An exposed phenylalanine, one of a cluster of aromatic residues near the N-terminus, distinguished the binding site on the target, the RNA polymerase sigma factor YlaC from Clostridium. An 81-residue minibinder was altered against it in successive rounds, each applied to the best design so far, the incumbent. All structures and effects on binding described here came from computational prediction, not from experiment.

Target sequence: MKEFDELYKLYSEGIYKYLVYLTGNLSVAEELLQETFFQAFKNISKFKGESKISTWLYGIARNTYLKNYNREKKYNLCHIDELNNHISFEEPLDSNYEKKETLREIFCEINKLDFEYKQVVLLRISGDLSFKDIGEILGKSENWARVTFHRTKIKLRKEMEL

Starting binder: MISSLFRRFLDRPYPPPSNPPDISGREVFARLFELLTKARDGRFTDEDFEEFLALAGRVKSPKMAKRIIILFEEYYERRRR

The two are predicted to dock like this:
Amino acid sequence: MKEFDELYKLYSEGIYKYLVYLTGNLSVAEELLQETFFQAFKNISKFKGESKISTWLYGIARNTYLKNYNREKKYNLCHIDELNNHISFEEPLDSNYEKKETLREIFCEINKLDFEYKQVVLLRISGDLSFKDIGEILGKSENWARVTFHRTKIKLRKEMEL
Amino acid sequence: MISSLFRRFLDRPYPPPSNPPDISGREVFARLFELLTKARDGRFTDEDFEEFLALAGRVKSPKMAKRIIILFEEYYERRRR
């Protein structure tokens, strides 16, 4: 089993990106990241290995967001220009958006989605998570996550083509 | 002894040292978790103590800093057994 500081080094960047996407606020995302890993550290001895450690960590991050932030903030991604300076993700969205879209415009459209659809997209692009992993985090099936992601991609392409 | 550690943290000057190291906030937390792990496992040294104080002082959230110190104190007491 990896030491906890190794887990932090491996997963903190992906989880930070996920939290930035959810909050649209770099400072708040940093606070939620700290809380996520503090809670993970306190509870790591209770992790039974029934899921990947990454799935477990993202689950804690999602719950931390829901408890501490979600009810008062909306569309923050549309107003954060410095987010483009911190985007160096290995999992790009569909290549059709690469040349003509700014990352800000993409995240503005993602931010308008119903929360469950937004979660599937953000988890998929942030942490290299399988649809099985995403289903586990969201309390849904693997098939639900796969279908929902595909439907959301179609919706995003349609909205972006306007 | 544990109140002494906590008191030394509270008495630290603000703002942080004038020539801060080249460590990002995420690297500060990575090292803090390493030191907490050493404390939990009974491997914490006096040299680690000074580093722990310096890094805890760099945590921007006073609430989070206090929680980290309290958790460390809990492990330190356990080590004395």
């Amino acid at each position: 089993m990896k030491e906890f500081d190794e887990l932090y080094k491996l997963y903190s960047e992906g989880i930070y990106k996920y939290l930035v996407y959810l909050t649209g606020n770099l400072s708040v995302a940093e606070e939620l990241l700290q809380e996520t890993f503090f809670q993970a550290f306190k509870n790591i001895s209770k992790f039974k290995g029934e899921s990947k450690i990454s799935t477990w960590l993202y689950g804690i991050a999602r719950n931390t967001y829901l408890k501490n932030y979600n009810r008062e903030k909306k569309y923050n991604l549309c107003h954060i220009d410095e987010l483009n300076n911190h985007i160096s993700f290995e999992e790009p969205l569909d290549s059709n958006y690469e040349k003509k879209e700014t990352l800000r415009e993409i995240f503005c459209e993602i931010n308008k989605l119903d929360f469950e659809y937004k979660q599937v997209v953000l988890l998929r692009i942030s942490g290299d998570l399988s649809f099985k992993d995403i289903g586990e985090i969201l309390g849904k099936s693997e098939n639900w996550a796969r279908v929902t992601f595909h439907r959301t991609k179609i919706k995003l392409r349609k909205e972006m083509e306007l | 002894m544990i109140s002494s550690l906590f008191r030394r943290f509270l008495d630290r000057p603000y703002p942080p040292p004038s020539n801060p190291p080249d460590i990002s906030g995420r690297e500060v937390f990575a090292r803090l978790f390493e030191l907490l792990t050493k404390a939990r496992d009974g491997r914490f040294t006096d040299e680690d103590f000074e580093e722990f104080l310096a890094l805890a002082g760099r945590v921007k959230s006073p609430k989070m800093a206090k929680r980290i110190i309290i958790l460390f104190e809990e492990y330190y007491e356990r080590r004395r057994r």

## Round 1: Arg26 and Arg40

R26N and R40E, both in the binder's second helix, were predicted to diminish binding sharply. Arg26 had lain against target Tyr8 and Leu33; asparagine hydrogen-bonded to Tyr8 but lost Leu33. Glu40 only grazed target Phe41, on which the arginine had rested, and the binder shifted. Removing positive charge near an acidic surface may have been the cost.

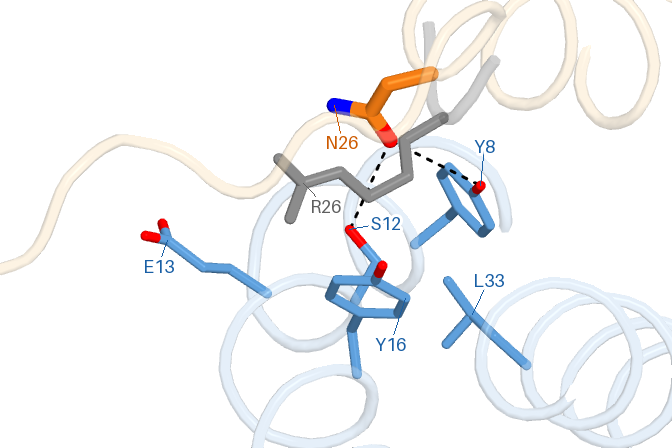
R26N near target Tyr8, Glu13 and Leu33, with the old side chain gray, the new one orange and target residues blue. Dashes in these pictures mark polar contacts in a single prediction; the text goes by what most predictions agree on, which may be fewer bonds.

## Round 2: Arg40 and Leu71

Predicted affinity fell with R40K and L71F. Lys40 kept the charge but made little contact with target Phe41. In the fourth helix, Phe71 retained the leucine's contacts with target Phe38 and Phe41 and added Lys42. However, the pose moved and binder Met64 left Phe38, so the larger ring may have displaced its neighbours.

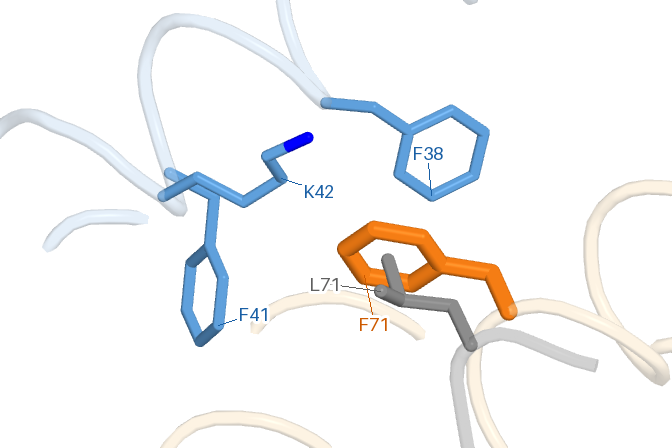
L71F beside target Phe38, Phe41 and Lys42, with the old binder laid onto the new pose.

## Round 3: Thr37 and Met64

T37M with M64A produced a large predicted loss. Thr37 had lightly touched target Glu3, Phe4 and Phe41, while Met64 had covered Gln34, Glu35 and Phe38. No reliable pose emerged, so crowding at 37 and lost packing at 64 remained conjectures.

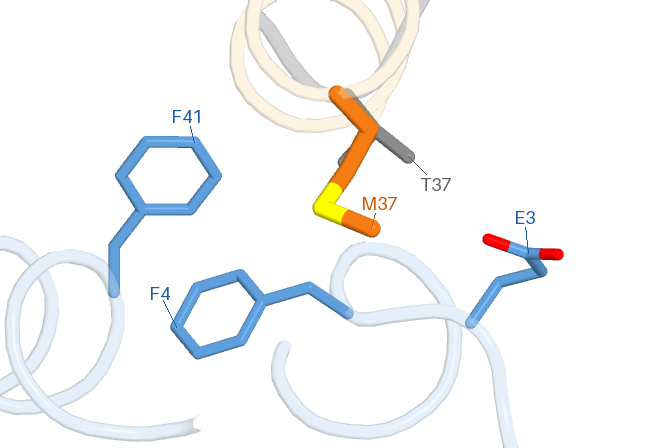
T37M with target Glu3, Phe4 and Phe41.

## Round 4: Arg26 and Glu34

R26K and E34K were predicted to boost binding, and both were carried forward. Lys26 exchanged the arginine's contacts with target Tyr8 and Leu33 for packing and a backbone hydrogen bond at Lys9. Binder Glu34 had sat against the like-charged target Asp5, and lysine kept that contact without the repulsion. This relief was a plausible contributor, although neither substitution was tested alone.

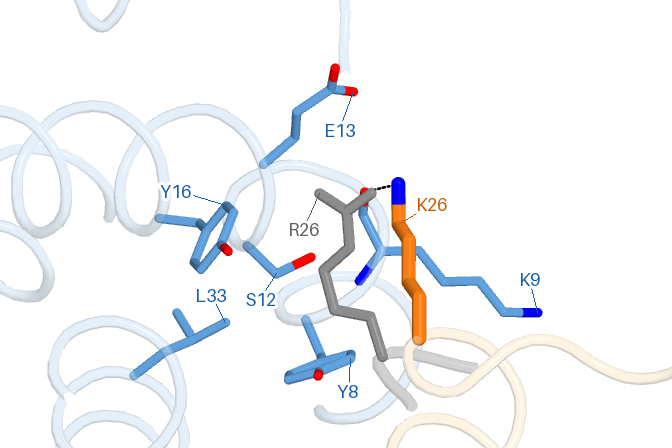
R26K among target Tyr8, Lys9, Glu13 and Leu33.

## Round 5: Thr37 and Tyr75

T37S and Y75L were superior by the score and entered the incumbent. Ser37 stayed in light contact with target Glu3, Phe4 and Phe41, and Leu75 packed on Phe41 as the tyrosine had. Binder Arg40 gained a hydrogen bond to the Phe41 backbone, suggesting that the smaller side chains allowed a closer fit.

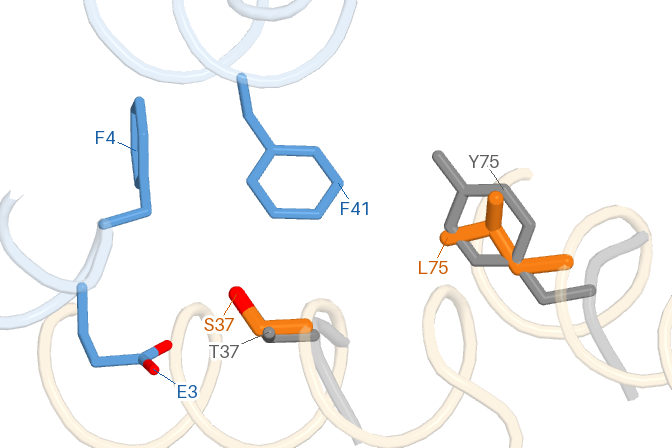
T37S and Y75L around target Glu3, Phe4 and Phe41.

## Round 6: Lys26 and Phe29

K26R with F29Y was predicted to be tolerated, with no clear change, and the incumbent was retained. Lys26 had only brushed the target in this background, whereas arginine, in a shifted pose, formed salt bridges with target Glu13 and Glu30 and lay against Tyr8, Tyr16 and Leu33. Tyr29 preserved the phenylalanine's packing on target Tyr8 and Gln34. The extra contacts brought no evident advantage.

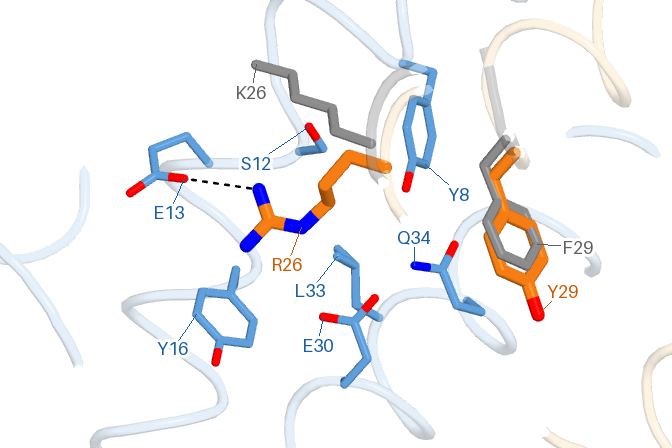
K26R and F29Y with target Tyr8, Glu13, Glu30 and Gln34.

## Round 7: Lys26 and Phe29

K26I and F29T were predicted to be severely damaging. Both new residues touched target Tyr8, but Thr29 no longer reached Gln34, and the binder moved. The pair removed a positive charge near target Glu13 and a broad aromatic surface, either of which could have mattered.

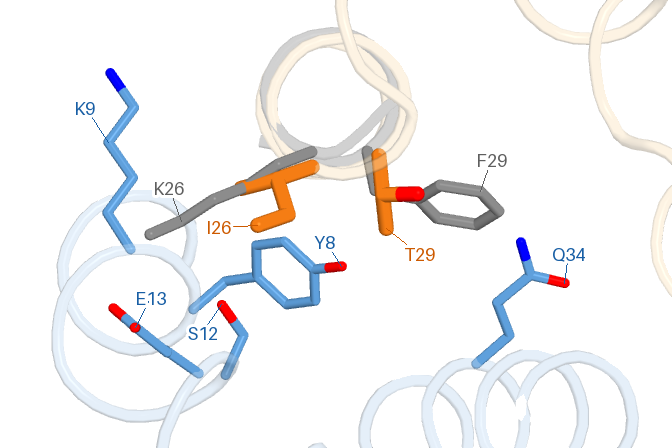
K26I and F29T near target Tyr8, Glu13 and Gln34.

## Round 8: Arg12 and Phe33

Predicted affinity rose with R12G and F33Y, and both were kept. Loop position 12 made no stable target contact before or after. In the second helix, Tyr33 retained packing on target Phe4, Asp5, Tyr8, Phe37 and Phe41, and hydrogen-bonded to the backbone of Phe38 instead of packing on that residue. As the pose adjusted, binder Leu5 met target Lys99, Thr102 and Leu103. The hydroxyl may have anchored the ring, or glycine may have freed the loop.

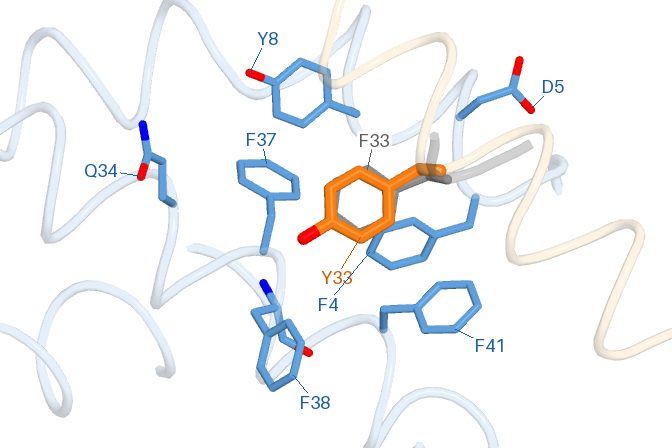
F33Y among target Phe4, Tyr8, Phe37, Phe38 and Phe41.

## Round 9: Phe6 and Arg67

F6I and R67F incurred a heavy predicted loss. In the first helix, Phe6 had spanned target Ile106, Leu156, Arg157 and Met160, but isoleucine reached only Ile106 and Met160. Phe67 still lay on target Phe38 but could not replace the arginine's salt bridge to Glu35. Both the poorer packing and the missing charge were likely liabilities.

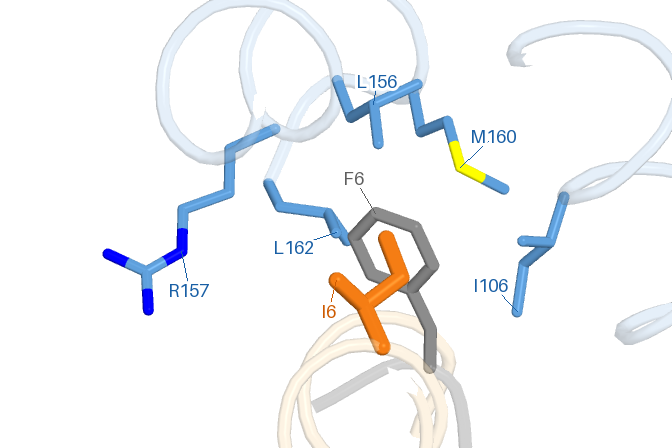
F6I with target Ile106, Leu156, Arg157 and Met160.

## Round 10: Pro15 and Ile68

The design bearing P15Y and I68T was far inferior by the score. Pro15 had rested on the target loop at Gly127 and Asp128, whereas tyrosine merely skimmed Ile125. Thr68 lost the isoleucine's contact with target Phe38. Proline's rigidity may have positioned the binder loop, and threonine was probably too small and polar for the aromatic patch.

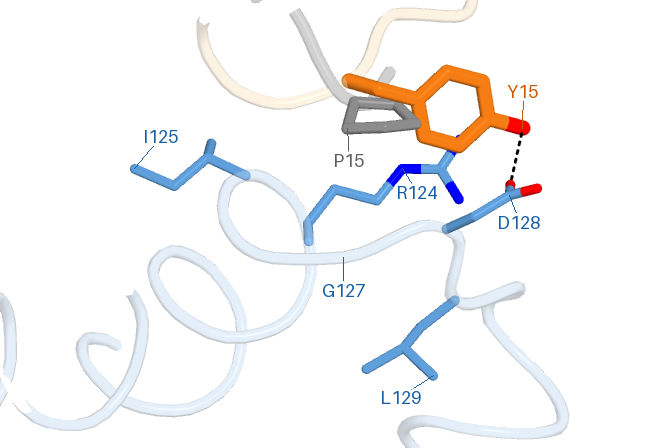
P15Y near target Ile125, Gly127 and Asp128.

## Round 11: Leu10 and Leu36

L10I and L36W were predicted to diminish binding greatly. Leu10 had packed on target Lys153 and Leu156, its backbone hydrogen-bonding to Lys153, and Leu36 had lain on Phe41. The new complex could not be placed with confidence. Isoleucine's branching near the backbone or tryptophan's bulk may have disrupted the fit.

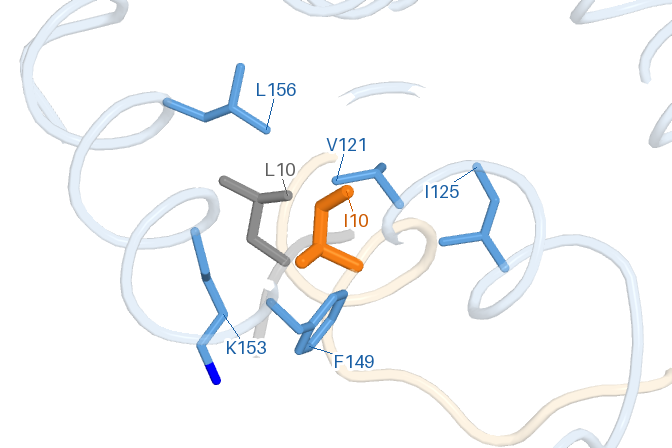
L10I beside target Lys153 and Leu156.

## Round 12: Leu36 and Ser37

Predicted affinity fell steeply with L36Y and S37D. Tyr36 kept the leucine's contact with target Phe41. Asp37 pressed closer than serine and hydrogen-bonded to the backbone of target Phe4, but placed negative charge beside Glu3 and Asp5. That repulsion may have outweighed the new bond.

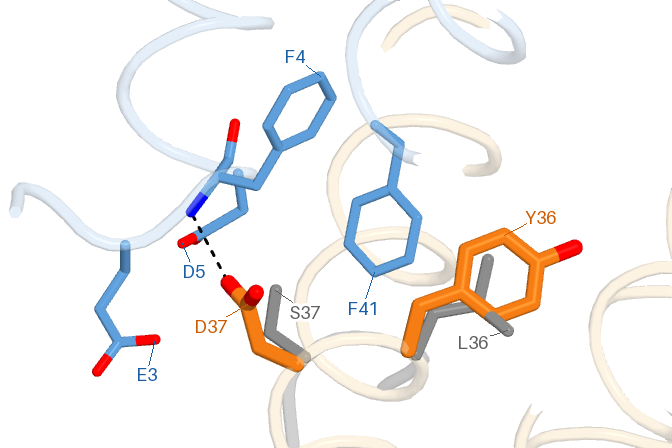
S37D and L36Y with target Glu3, Phe4, Asp5 and Phe41.

## Round 13: Ser18 and Ser37

S18R and S37F gave a large predicted loss. Loop residue Ser18 had hydrogen-bonded to target Lys17 and touched Phe89; arginine gave up both and scarcely reached Ser88. Phe37 packed against target Glu3 and Phe41, which serine had only grazed, while binder Tyr14 and Pro15 lost contacts. Both sites may have preferred a small residue.

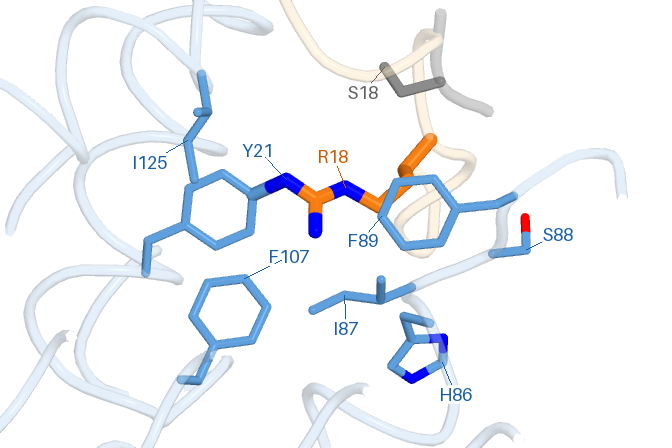
S18R near target Ser88 and Phe89.

## Round 14: Ile2 and Tyr14

I2K and Y14F were predicted to be roughly neutral and were not adopted. Lys2 left the isoleucine's partners, target Arg157 and Glu161, for Thr102 and a salt bridge with Glu105. Phe14 preserved packing on target Arg124, Ile125 and Phe149, suggesting that the ring mattered more than the hydroxyl.

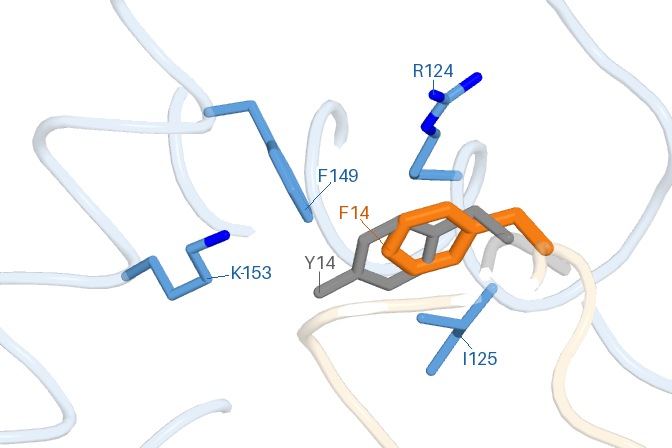
Y14F against target Arg124, Ile125 and Phe149.

## Round 15: Arg7 and Lys26

R7E with K26L was predicted to be damaging. Glu7 converted a repulsion with target Arg157 into a salt bridge, but Leu26 traded the lysine's salt bridge with target Glu13 for packing on Tyr8. Binder Leu5, Phe9 and Leu10 also lost contacts. Every design with an uncharged residue at 26 had fared worse, which pointed to that charge, though each carried a second substitution.

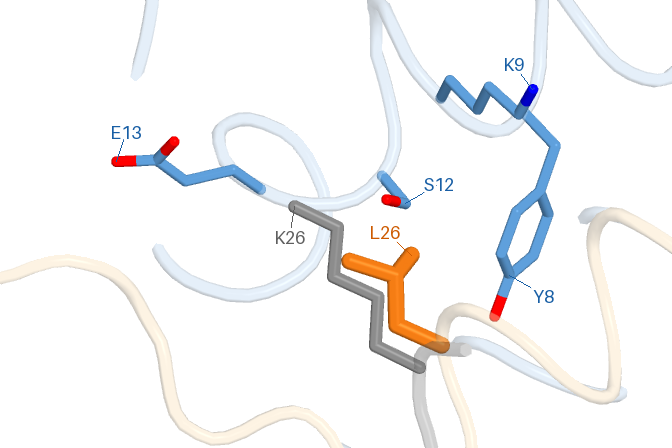
K26L near target Tyr8 and Glu13.

## Round 16: Phe9 and Ile68

F9W and I68Q lowered predicted affinity substantially. Trp9 kept the phenylalanine's contacts with target Ile106, Ile110 and Ile125 but lost Phe89, and Gln68 made only marginal contact with target Phe38. Like threonine, glutamine appeared to be a poor replacement for isoleucine there, although the larger ring at 9 may have shared the cost.

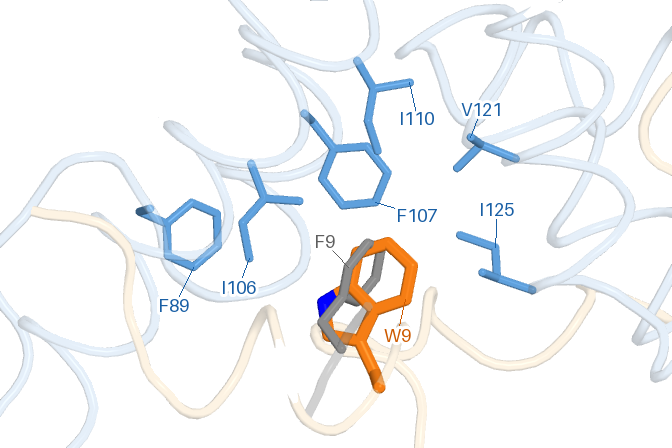
F9W among target Phe89, Ile106, Ile110 and Ile125.

## The final design and its target

The best design was that of round 8, carrying R12G, R26K, F33Y, E34K, T37S and Y75L. It was far superior to the start by the score, and its interface was predicted with confidence.

Final binder: MISSLFRRFLDGPYPPPSNPPDISGKEVFARLYKLLSKARDGRFTDEDFEEFLALAGRVKSPKMAKRIIILFEELYERRRR

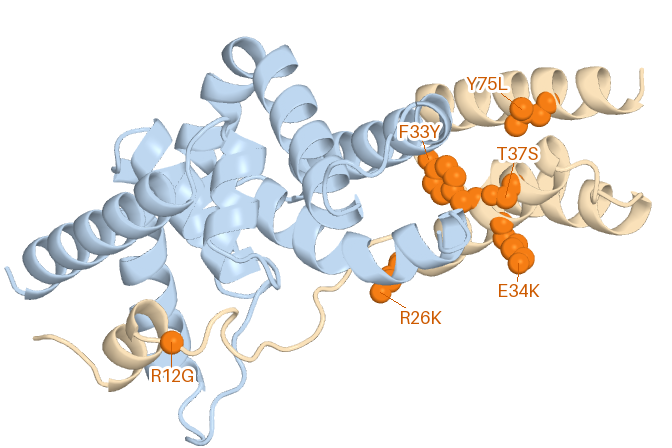
The final complex, with the target pale blue, the binder pale orange and side chains differing from the start as orange spheres.

Because substitutions came in pairs, preferences at single positions remained inferences. On the target's aromatic cluster of Phe4, Tyr8, Phe37, Phe38 and Phe41, the predictions favoured binder aromatics at 29 and 33, notably Tyr33, supported by aliphatic residues at 36, 64, 68, 71 and 75 and a small, uncharged residue at 37. The acidic rim suited positive charge: lysine or arginine at 26 for target Glu13, Lys34 for Asp5 and Arg67 for Glu35. Binder Arg40 held the backbone of target Phe41.

On the second patch, around target Ile106, Ile125 and Leu156, the predictions favoured retaining binder Phe6, Phe9, Leu10 and a ring at 14, with Pro15 and Ser18 in the following loop. They disfavoured acidic residues near target Glu3 and Asp5, added bulk at binder positions 36, 37 and 71, polar residues at 68, and loss of the positive charge at 26.